# Editing an antibody Fv against a cupin type-2 domain-containing protein

Target, a cupin type-2 domain-containing protein: MSTSATISIVSPAQFDQGTAQTPGCERRAAIAPELNIASAIWGGLFEVGPGSQTGVHHHGEQETIAYVLSGICEIRWGERGETVAKARTGDFIHVPAFLLHMEINPSKQEPFRWVVVRSTATPVVINLPDDAWPTLAVRS

Starting Fv, numbered sequentially along each chain: VH: EVQLQQSGAEVVRSGASVKLSCTASGFGIKAFLFHWVKQRPEKGLEWIGWIYFNVVKRYVPKFQGKATMTADTSSNTAYLQLSSLTSEDTAVYYCNALIILDDKEISYWGQGTLVTVSA VL: DIVMTQSQKFMSTSVGDRVSITCKASQNIGNSLAWYQQKPGQSPKLMIYSARKRATGVPDRFTGSGSGTDFTLTISNMQSEDLADYFCQQSGQSPYTFGAGTKLELK

Folding the sequences together gives this model.
């Protein structure tokens, strides 16, 4: 078992879907302990359905690198969610440790998908209560 | 293992202020929401508010002006300051560390701090 | 504020019994309901969140049910260590509010 290093190739049919998620969002592990792959880092796919969004959250000490496979994502951060940027197919995104942020799929028709790599072996998503950002005065 | 150690009991005069502490071990406080809860025997449990270290704070309206929540990452400690104390502030005060990991809630409680307000 | 009502302040029970503790919210709170256990001299302990999800380490004899305004905590095969005060708490609307509690005692 631990006598020789090897390369793991994980096909989409093998991805894990056992993670809890916000309605309209899905996270699928590809490089993770639950697939019997010992790794210091985690890798998987994340999808936000049309018109869906995440909550306000952070990843603890994990840093995250993402690469957008398809769609457009609006990303918000700042103490009140006031900083906004969009990421689209082909973009790389870096999310620092402990940074509060939210992902929004602005499309009513197309899902948003990205590859997600996290700096520790098990994904950490730490959610804040729904009233964390009063940014909804304009958008709700 | 996560543990929350609260500061010792306080006897304070009416009109004074008191600052209670809640020190976490096992995890850094940046991972948790800290809730503060007031308990009086005949009045039950009252939620005071929550703090995400010093970034986001939410208070129940009746405690705005009465309570001030802060946190210090270097000492891994959350604080609750109560001002203009009256007999109505005599209670046990709990800190509660909450982590909402995906959709799973994990909760840890301190042992409570008794505050007694004397005339 | 949403008022949480636990109509029975006091319940007598025996080891092995099935015990049901009720909680009624003054407004629809969906599934945003938690149950806490508190033993004398101890801090509260989370038993159930989101109306029916068991917290880590809580025995499977504890089940939560209900939604909207009417909620129940059920203890099957009650054990002596289950004697405590039980409080419901809503988180559907700020400020979060607690029920007055139900104390379980031996017959």
């Amino acid at each position: 078992m631990s006598t020789s290093a090897t390369i793991s190739i994980v096909s989409p049919a093998q991805f894990d879907q056992g993670t809890a998620q916000t309605p309209g969002c899905e996270r699928r592990a590809a490089i993770a302990p639950e697939l019997n792959i010992a790794s210091a880092i985690w890798g998987g796919l994340f999808e936000v359905g049309p018109g869906s969004q995440t909550g306000v959250h952070h990843h603890g000490e994990q840093e995250t690198i993402a690469y957008v496979l398809s769609g457009i994502c609006e990303i918000r951060w700042g103490e009140r969610g006031e900083t906004v940027a969009k990421a689209r197919t082909g973009d790389f995104i870096h999310v620092p440790a402990f940074l509060l942020h939210m992902e929004i799929n602005p499309s009513k028709q197309e899902p948003f998908r990205w590859v997600v790599v996290r700096s520790t072996a098990t994904p950490v998503v730490i959610n804040l209560p729904d009233d964390a950002w009063p940014t909804l005065a304009v958008r709700s | 293992e996560v543990q929350l150690q609260q500061s010792g009991a306080e006897v304070v005069r009416s009109g004074a202020s008191v600052k209670l502490s809640c020190t976490a071990s096992g995890f850094g406080i940046k991972a948790f929401l800290f809730h503060w809860v007031k308990q009086r025997p005949e009045k039950g449990l009252e939620w005071i508010g929550w703090i995400y270290f010093n970034v986001v704070k939410r208070y129940v309206p009746k405690f705005q002006g009465k309570a001030t929540m802060t946190a210090d990452t270097s000492s891994n400690t959350a604080y609750l300051q109560l001002s203009s104390l009256t007999s109505e502030d005599t209670a046990v005060y709990y800190c509660n560390a909450l982590i909402i990991l995906d959709d799973k809630e994990i909760s840890y409680w301190g042992q409570g701090t008794l505050v007694t307000v004397s005339a | 504020d949403i008022v949480m009502t636990q109509s029975q302040k006091f319940m007598s029970t025996s080891v092995g019994d099935r015990v049901s503790i009720t909680c009624k919210a003054s407004q629809n709170i969906g599934n945003s309901l938690a149950w806490y256990q508190q033993k004398p001299g101890q801090s509260p302990k989370l038993m159930i969140y989101s109306a029916r999800k068991r917290a880590t380490g809580v025995p499977d004899r504890f089940t939560g049910s209900g939604s909207g305004t009417d909620f129940t905590l059920t203890i099957s095969n009650m054990q002596s260590e289950d004697l405590a005060d039980y409080f419901c708490q809503q988180s559907g609307q700020s400020p979060y509010t607690f029920g007055a509690g139900t104390k379980l005692e031996l017959k």

All structures and binding effects described here were predicted, not measured.

## Step 1: light-chain Y96R

Light-chain Y96, in CDR-L3, only grazed the target's P129. With Y96R, predicted binding held steady, and the starting design remained the baseline. The arginine found no lasting partner, suggesting that this position contributed little at this stage.

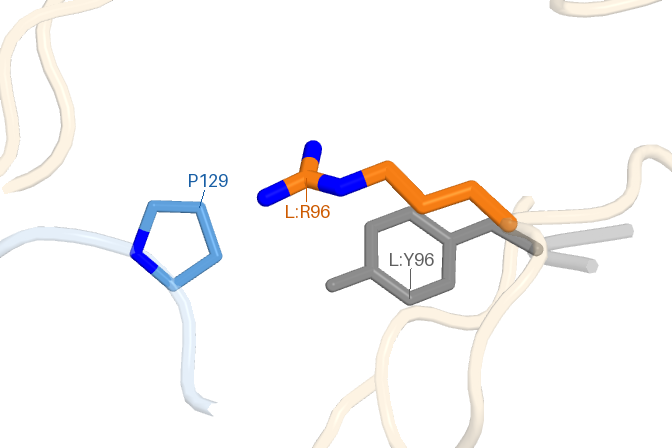
Light-chain Y96R beside target P129, with the old side chain gray, the new one orange and the target blue. Dashes in these pictures mark polar contacts in a single prediction; some don't hold up in repeat predictions, and the text doesn't count them.

## Step 2: heavy-chain V56A

Heavy-chain V56, in CDR-H2, rested against the target's A132. Carrying V56A, the binder formed a weaker modelled interaction than the baseline, and the edit was dropped. The complex could not be placed reliably, but losing two methyl groups may have removed useful hydrophobic contact.

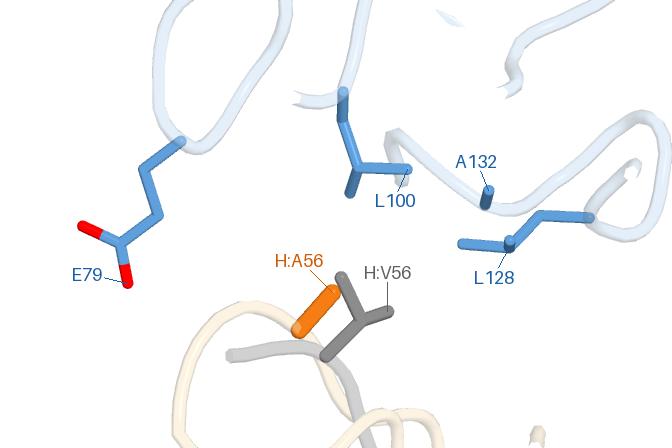
Heavy-chain V56A with target E79, L100, L128 and A132.

## Step 3: heavy-chain L33F and light-chain Y96F

Heavy-chain L33, in CDR-H1, lay against the target's P129, which light-chain Y96 brushed. Following L33F and Y96F, predicted affinity was maintained, and neither was kept. Both new rings met P129 and F33 also reached L128, while heavy-chain W50 gained a hydrogen bond to the target's D131. These additions brought no evident benefit.

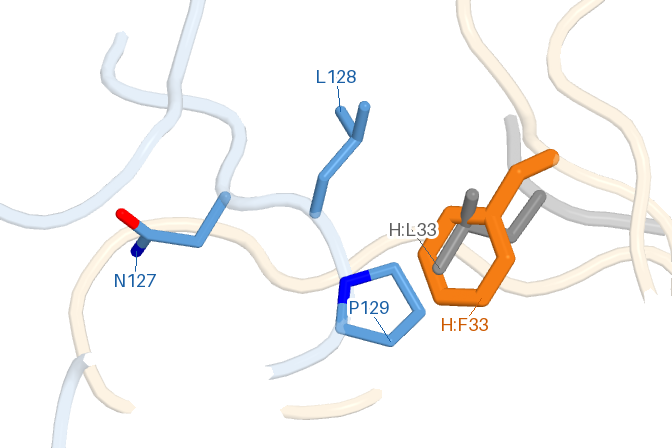
Heavy-chain L33F with target N127, L128 and P129.

## Step 4: heavy-chain K30V, L101D and D103L

Heavy-chain K30, in CDR-H1, touched the target's F98; in CDR-H3, L101 met V124 and D103 skimmed A20. With K30V, L101D and D103L, predicted binding weakened sharply, and all were discarded. No dependable structure emerged. Placing a charge beside hydrophobic V124 could have been costly, though no edit was tested alone.

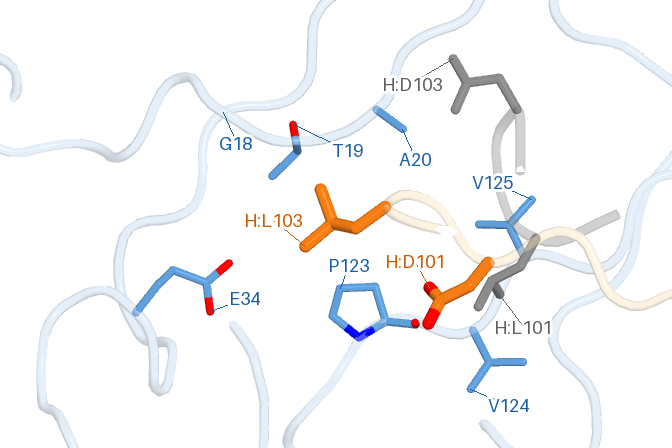
Heavy-chain L101D and D103L near target A20, P123, V124 and V125.

## Step 5: heavy-chain Y52K

Heavy-chain Y52, in CDR-H2, hydrogen-bonded to the target's H58 and nestled against H58, L100 and L128. Carrying Y52K, the binder matched the baseline in modelled strength, so tyrosine stayed. Lysine touched the same residues without the hydrogen bond, and heavy-chain D102 lost its salt bridge to the target's R27. Lysine's long hydrocarbon stem perhaps stood in for the ring.

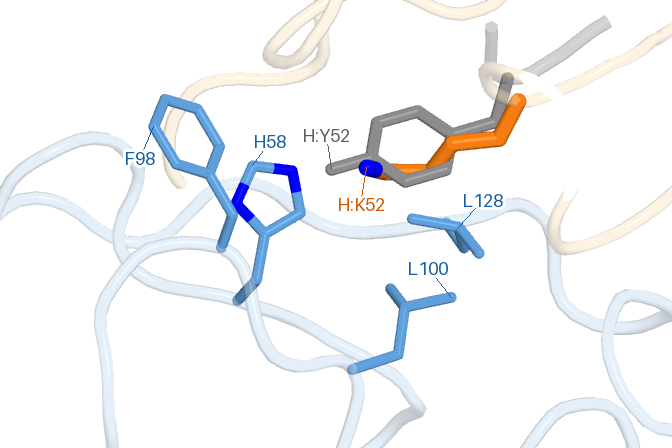
Heavy-chain Y52K with target H58, F98, L100 and L128.

## Step 6: heavy-chain D103S

Heavy-chain D103 had only a glancing contact with the target's A20. Predicted affinity was unchanged following D103S, which was not retained. Serine made no persistent contact, although the heavy-chain K30 backbone gained a hydrogen bond to the target's H58. The aspartate appeared dispensable.

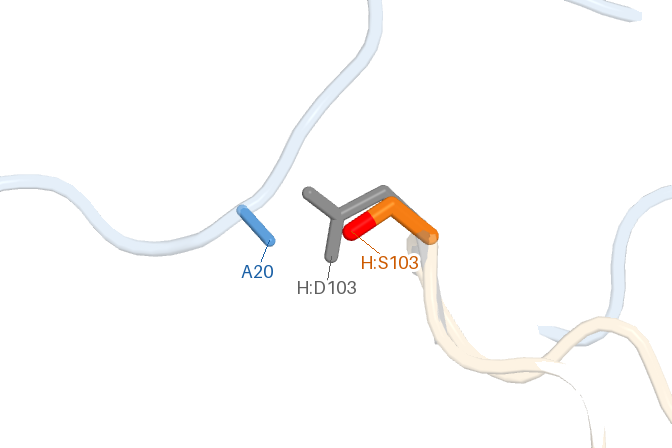
Heavy-chain D103S near target A20.

## Step 7: heavy-chain W50F

Heavy-chain W50, in CDR-H2, covered the target's P129 and A132. With W50F, computed binding stayed level, and tryptophan remained. Phenylalanine kept only the A132 contact, so a smaller aromatic ring seemed sufficient in this background.

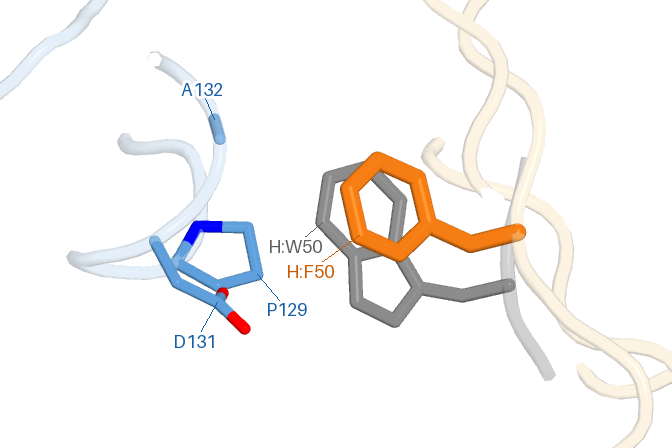
Heavy-chain W50F with target P129, D131 and A132.

## Step 8: light-chain S94I

Light-chain S94, in CDR-L3, had no regular contact with the target. Carrying S94I, the binder formed a stronger predicted interaction and became the new baseline. Isoleucine leaned on the target's D131, and light-chain Y96 now hydrogen-bonded to that aspartate. The added bulk probably helped seat D131 within reach of the tyrosine hydroxyl.

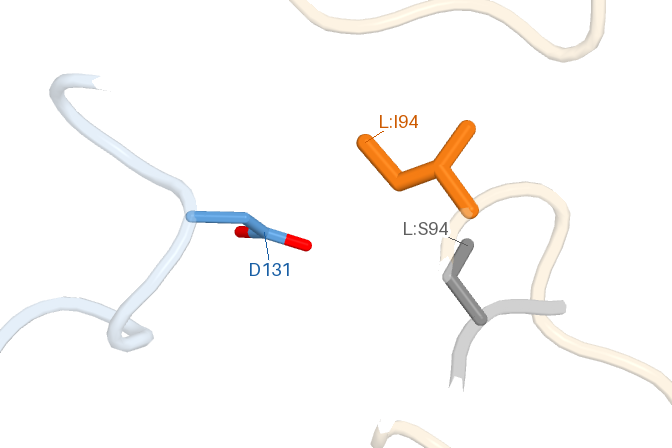
Light-chain S94I beside target D131.

## Step 9: light-chain Y96F

Light-chain Y96 now both touched and hydrogen-bonded to the target's D131. Following Y96F, predicted affinity decreased steeply, so tyrosine stayed. Phenylalanine, which lacks only the hydroxyl, held no stable contact, implicating the hydrogen bond. The same edit had been tolerated in step 3, before that bond existed: a residue's value can depend on its neighbors.

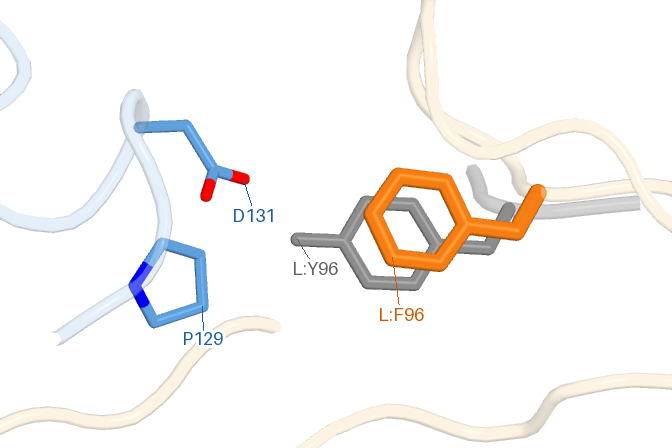
Light-chain Y96F with target P129 and D131.

## Step 10: heavy-chain I99T and I100L, light-chain Y96F

In CDR-H3, heavy-chain I99 sat against the target's I126, and I100 touched N127 and paired with its backbone. Light-chain Y96 held D131. With I99T, I100L and Y96F, modelled binding weakened, and the set was dropped.

Threonine scarcely reached I126, leucine preserved the N127 contacts, and phenylalanine again lost D131. The decline was smaller than with Y96F alone, possibly because heavy-chain R58 now pressed against D131, so the heavy-chain edits could not be assumed harmful.

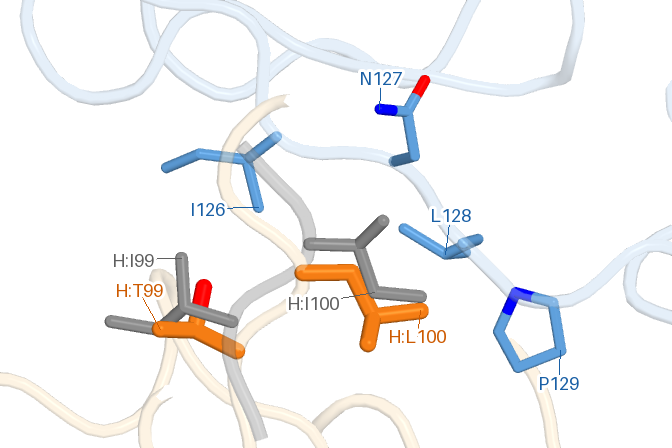
Heavy-chain I99T and I100L with target I126, N127, L128 and P129.

## Step 11: heavy-chain L33I and light-chain Y96R

Heavy-chain L33 contacted the target's P129, and light-chain Y96 bonded to D131. Carrying L33I and Y96R, the binder equalled the baseline in predicted strength, and neither was adopted. Isoleucine kept P129, while arginine only brushed P129 and D131. Heavy-chain W50 picked up a hydrogen bond to D131, which may have compensated for the missing tyrosine.

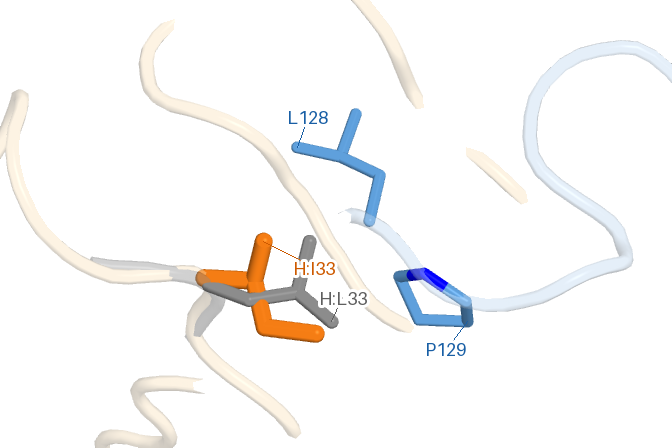
Heavy-chain L33I with target L128 and P129.

## Step 12: heavy-chain K30R

Heavy-chain K30 lay against the target's F98. Following K30R, predicted affinity increased, and this design became the baseline. Arginine had the same partner, so the contacts alone did not explain the gain. Its flat, positive guanidinium group may suit an aromatic face better than lysine's compact tip.

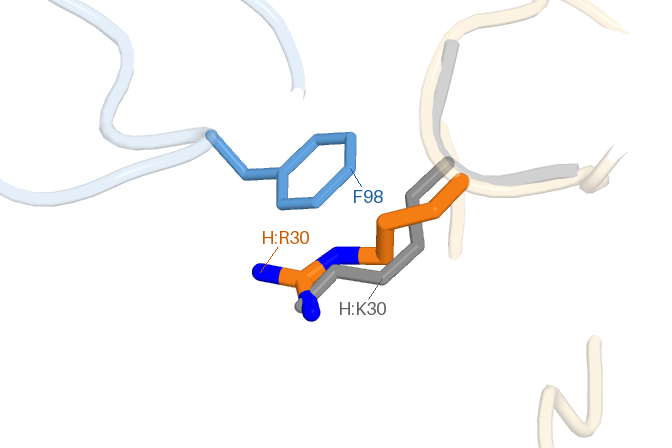
Heavy-chain K30R beside target F98.

## Step 13: heavy-chain V55I and D102M, light-chain Y96N

Heavy-chain V55, in CDR-H2, touched the target's E79. Heavy-chain D102, in CDR-H3, used its backbone to hydrogen-bond to V125 and N127, and light-chain Y96 bonded to D131. With V55I, D102M and Y96N, computed binding weakened greatly, and the baseline stood.

Isoleucine kept E79, and methionine kept the backbone bonds while adding contact with P123 and V125. Asparagine lost D131, heavy-chain Y52 lost a bond to the F98 backbone, and heavy-chain L101 left I126. Given step 9, Y96N was a plausible cause, though not an isolated one.

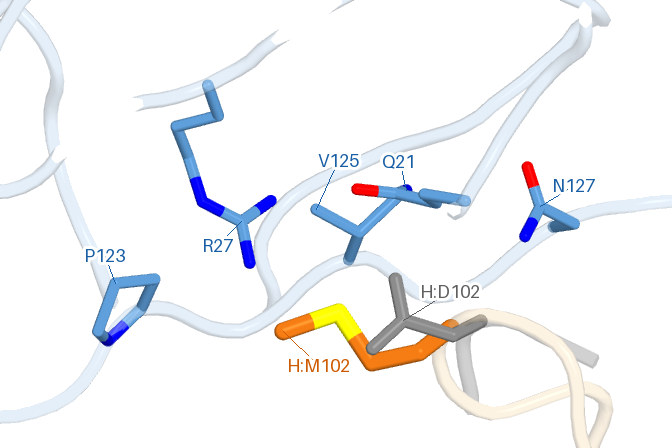
Heavy-chain D102M with target R27, P123, V125 and N127.

## Step 14: heavy-chain L33V, V55I and D103G

Heavy-chain L33 met the target's P129 and V55 met E79, while D103 had no lasting partner. Carrying L33V, V55I and D103G, the binder formed a stronger modelled interaction, and all three entered the baseline.

Valine only skimmed L128 and P129, isoleucine stayed on E79, and glycine made no steady contact. Elsewhere in the heavy chain, W50 gained L128 and a hydrogen bond to D131, V56 settled onto A132, and D102 lost its bond to N127. The target's loop may have fitted more snugly against CDR-H2, but no single edit could be credited.

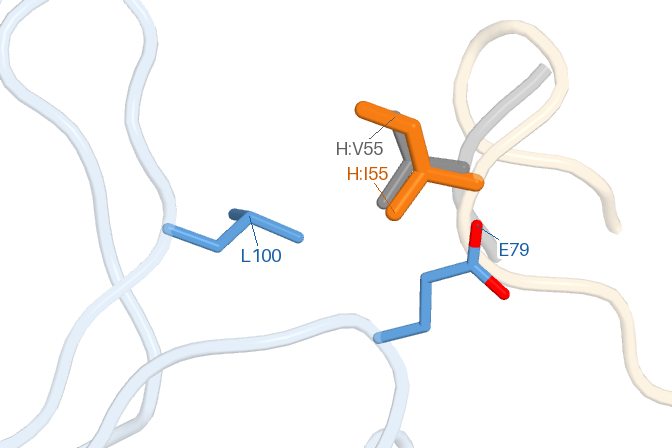
Heavy-chain V55I with target E79 and L100.

## Step 15: heavy-chain I100N and D102E

Heavy-chain I100 touched the target's N127 and paired with its backbone, while D102 hydrogen-bonded to the V125 backbone. Following I100N and D102E, predicted affinity increased, and both were carried forward.

The backbone pairing survived. Asparagine added a hydrogen bond to N127, and glutamate lay against V125 and formed a salt bridge with R27, on a target strand. Glutamate's extra methylene probably eased that reach, although either edit could have supplied the gain.

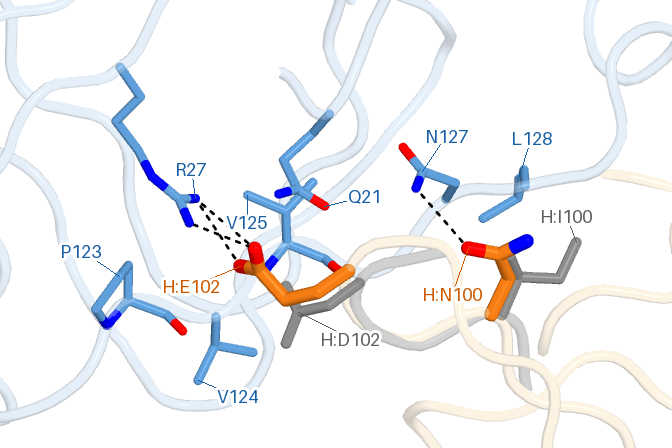
Heavy-chain I100N and D102E with target R27, V125 and N127.

## Step 16: heavy-chain L101F

Heavy-chain L101 lightly touched the target's V124, V125 and I126. With L101F, predicted binding weakened, so leucine stayed. The ring pressed on V124, and heavy-chain V33 moved closer to P129. These contacts did not explain the loss; the rigid ring may have strained the neighboring backbone pairing.

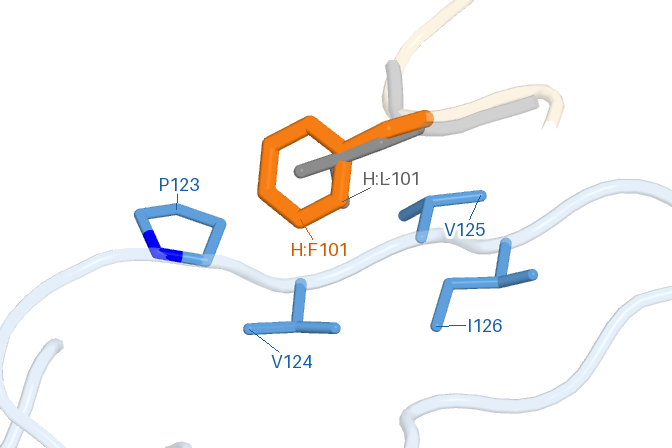
Heavy-chain L101F with target V124, V125 and I126.

## Step 17: heavy-chain R30E, V56A and E102Q

Heavy-chain R30 touched the target's F98, V56 touched A132, and E102 engaged R27 and V125. Carrying R30E, V56A and E102Q, the binder formed a far weaker predicted interaction, and all were rejected. No trustworthy structure resulted. V56A had already hurt alone, and reversing the charge beside F98 and neutralizing R27's partner could have compounded it.

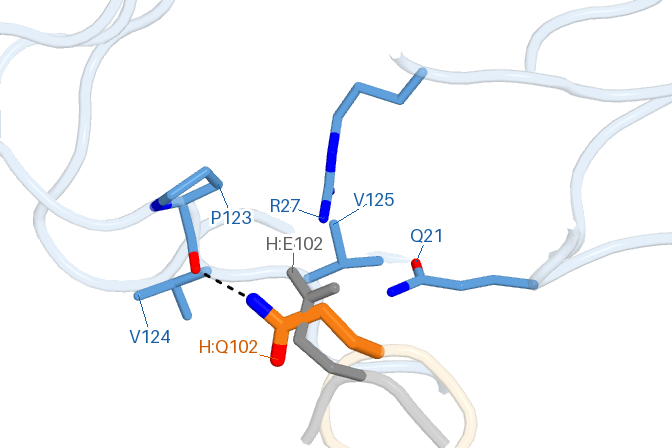
Heavy-chain E102Q with target R27, P123, V124 and V125.

## The final design

The best design came from step 15. It carried heavy-chain K30R, L33V, V55I, I100N, D102E and D103G with light-chain S94I, and was predicted to bind far better than the start, with a confidently modelled interface.

Final sequence: VH: EVQLQQSGAEVVRSGASVKLSCTASGFGIRAFVFHWVKQRPEKGLEWIGWIYFNIVKRYVPKFQGKATMTADTSSNTAYLQLSSLTSEDTAVYYCNALINLEGKEISYWGQGTLVTVSA VL: DIVMTQSQKFMSTSVGDRVSITCKASQNIGNSLAWYQQKPGQSPKLMIYSARKRATGVPDRFTGSGSGTDFTLTISNMQSEDLADYFCQQSGQIPYTFGAGTKLELK

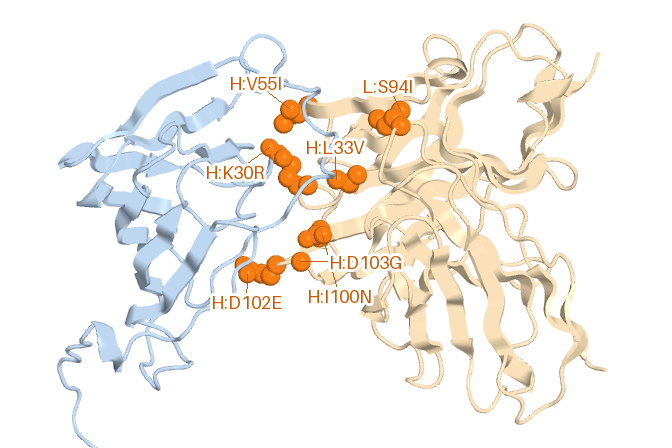
The final complex, with the target pale blue, the binder pale orange and the changed side chains as orange spheres.

## What the predictions favored

The target's loop from V124 to A132 carried much of the interface. The predictions favored heavy-chain CDR-H3 pairing with its backbone, with hydrophobic I99 on I126, polar N100 on N127, and acidic E102 reaching R27. Further along, they favored surrounding D131 with light-chain I94 and hydrogen bonds from light-chain Y96 and heavy-chain W50 and R58.

Elsewhere on the heavy chain, arginine at 30 suited the target's F98, valine at 56 suited A132, and I55 lay on E79. Position 52 accepted tyrosine or lysine against H58, L100 and L128, and positions 33 and 103 tolerated several side chains.

The clearest edits to avoid were heavy-chain V56A and L101F, and light-chain Y96F once I94 was present. Acidic residues at heavy-chain 30 or 101, and uncharged ones at 102, appeared only in combinations predicted to bind much worse, so they remained suspect rather than individually ruled out.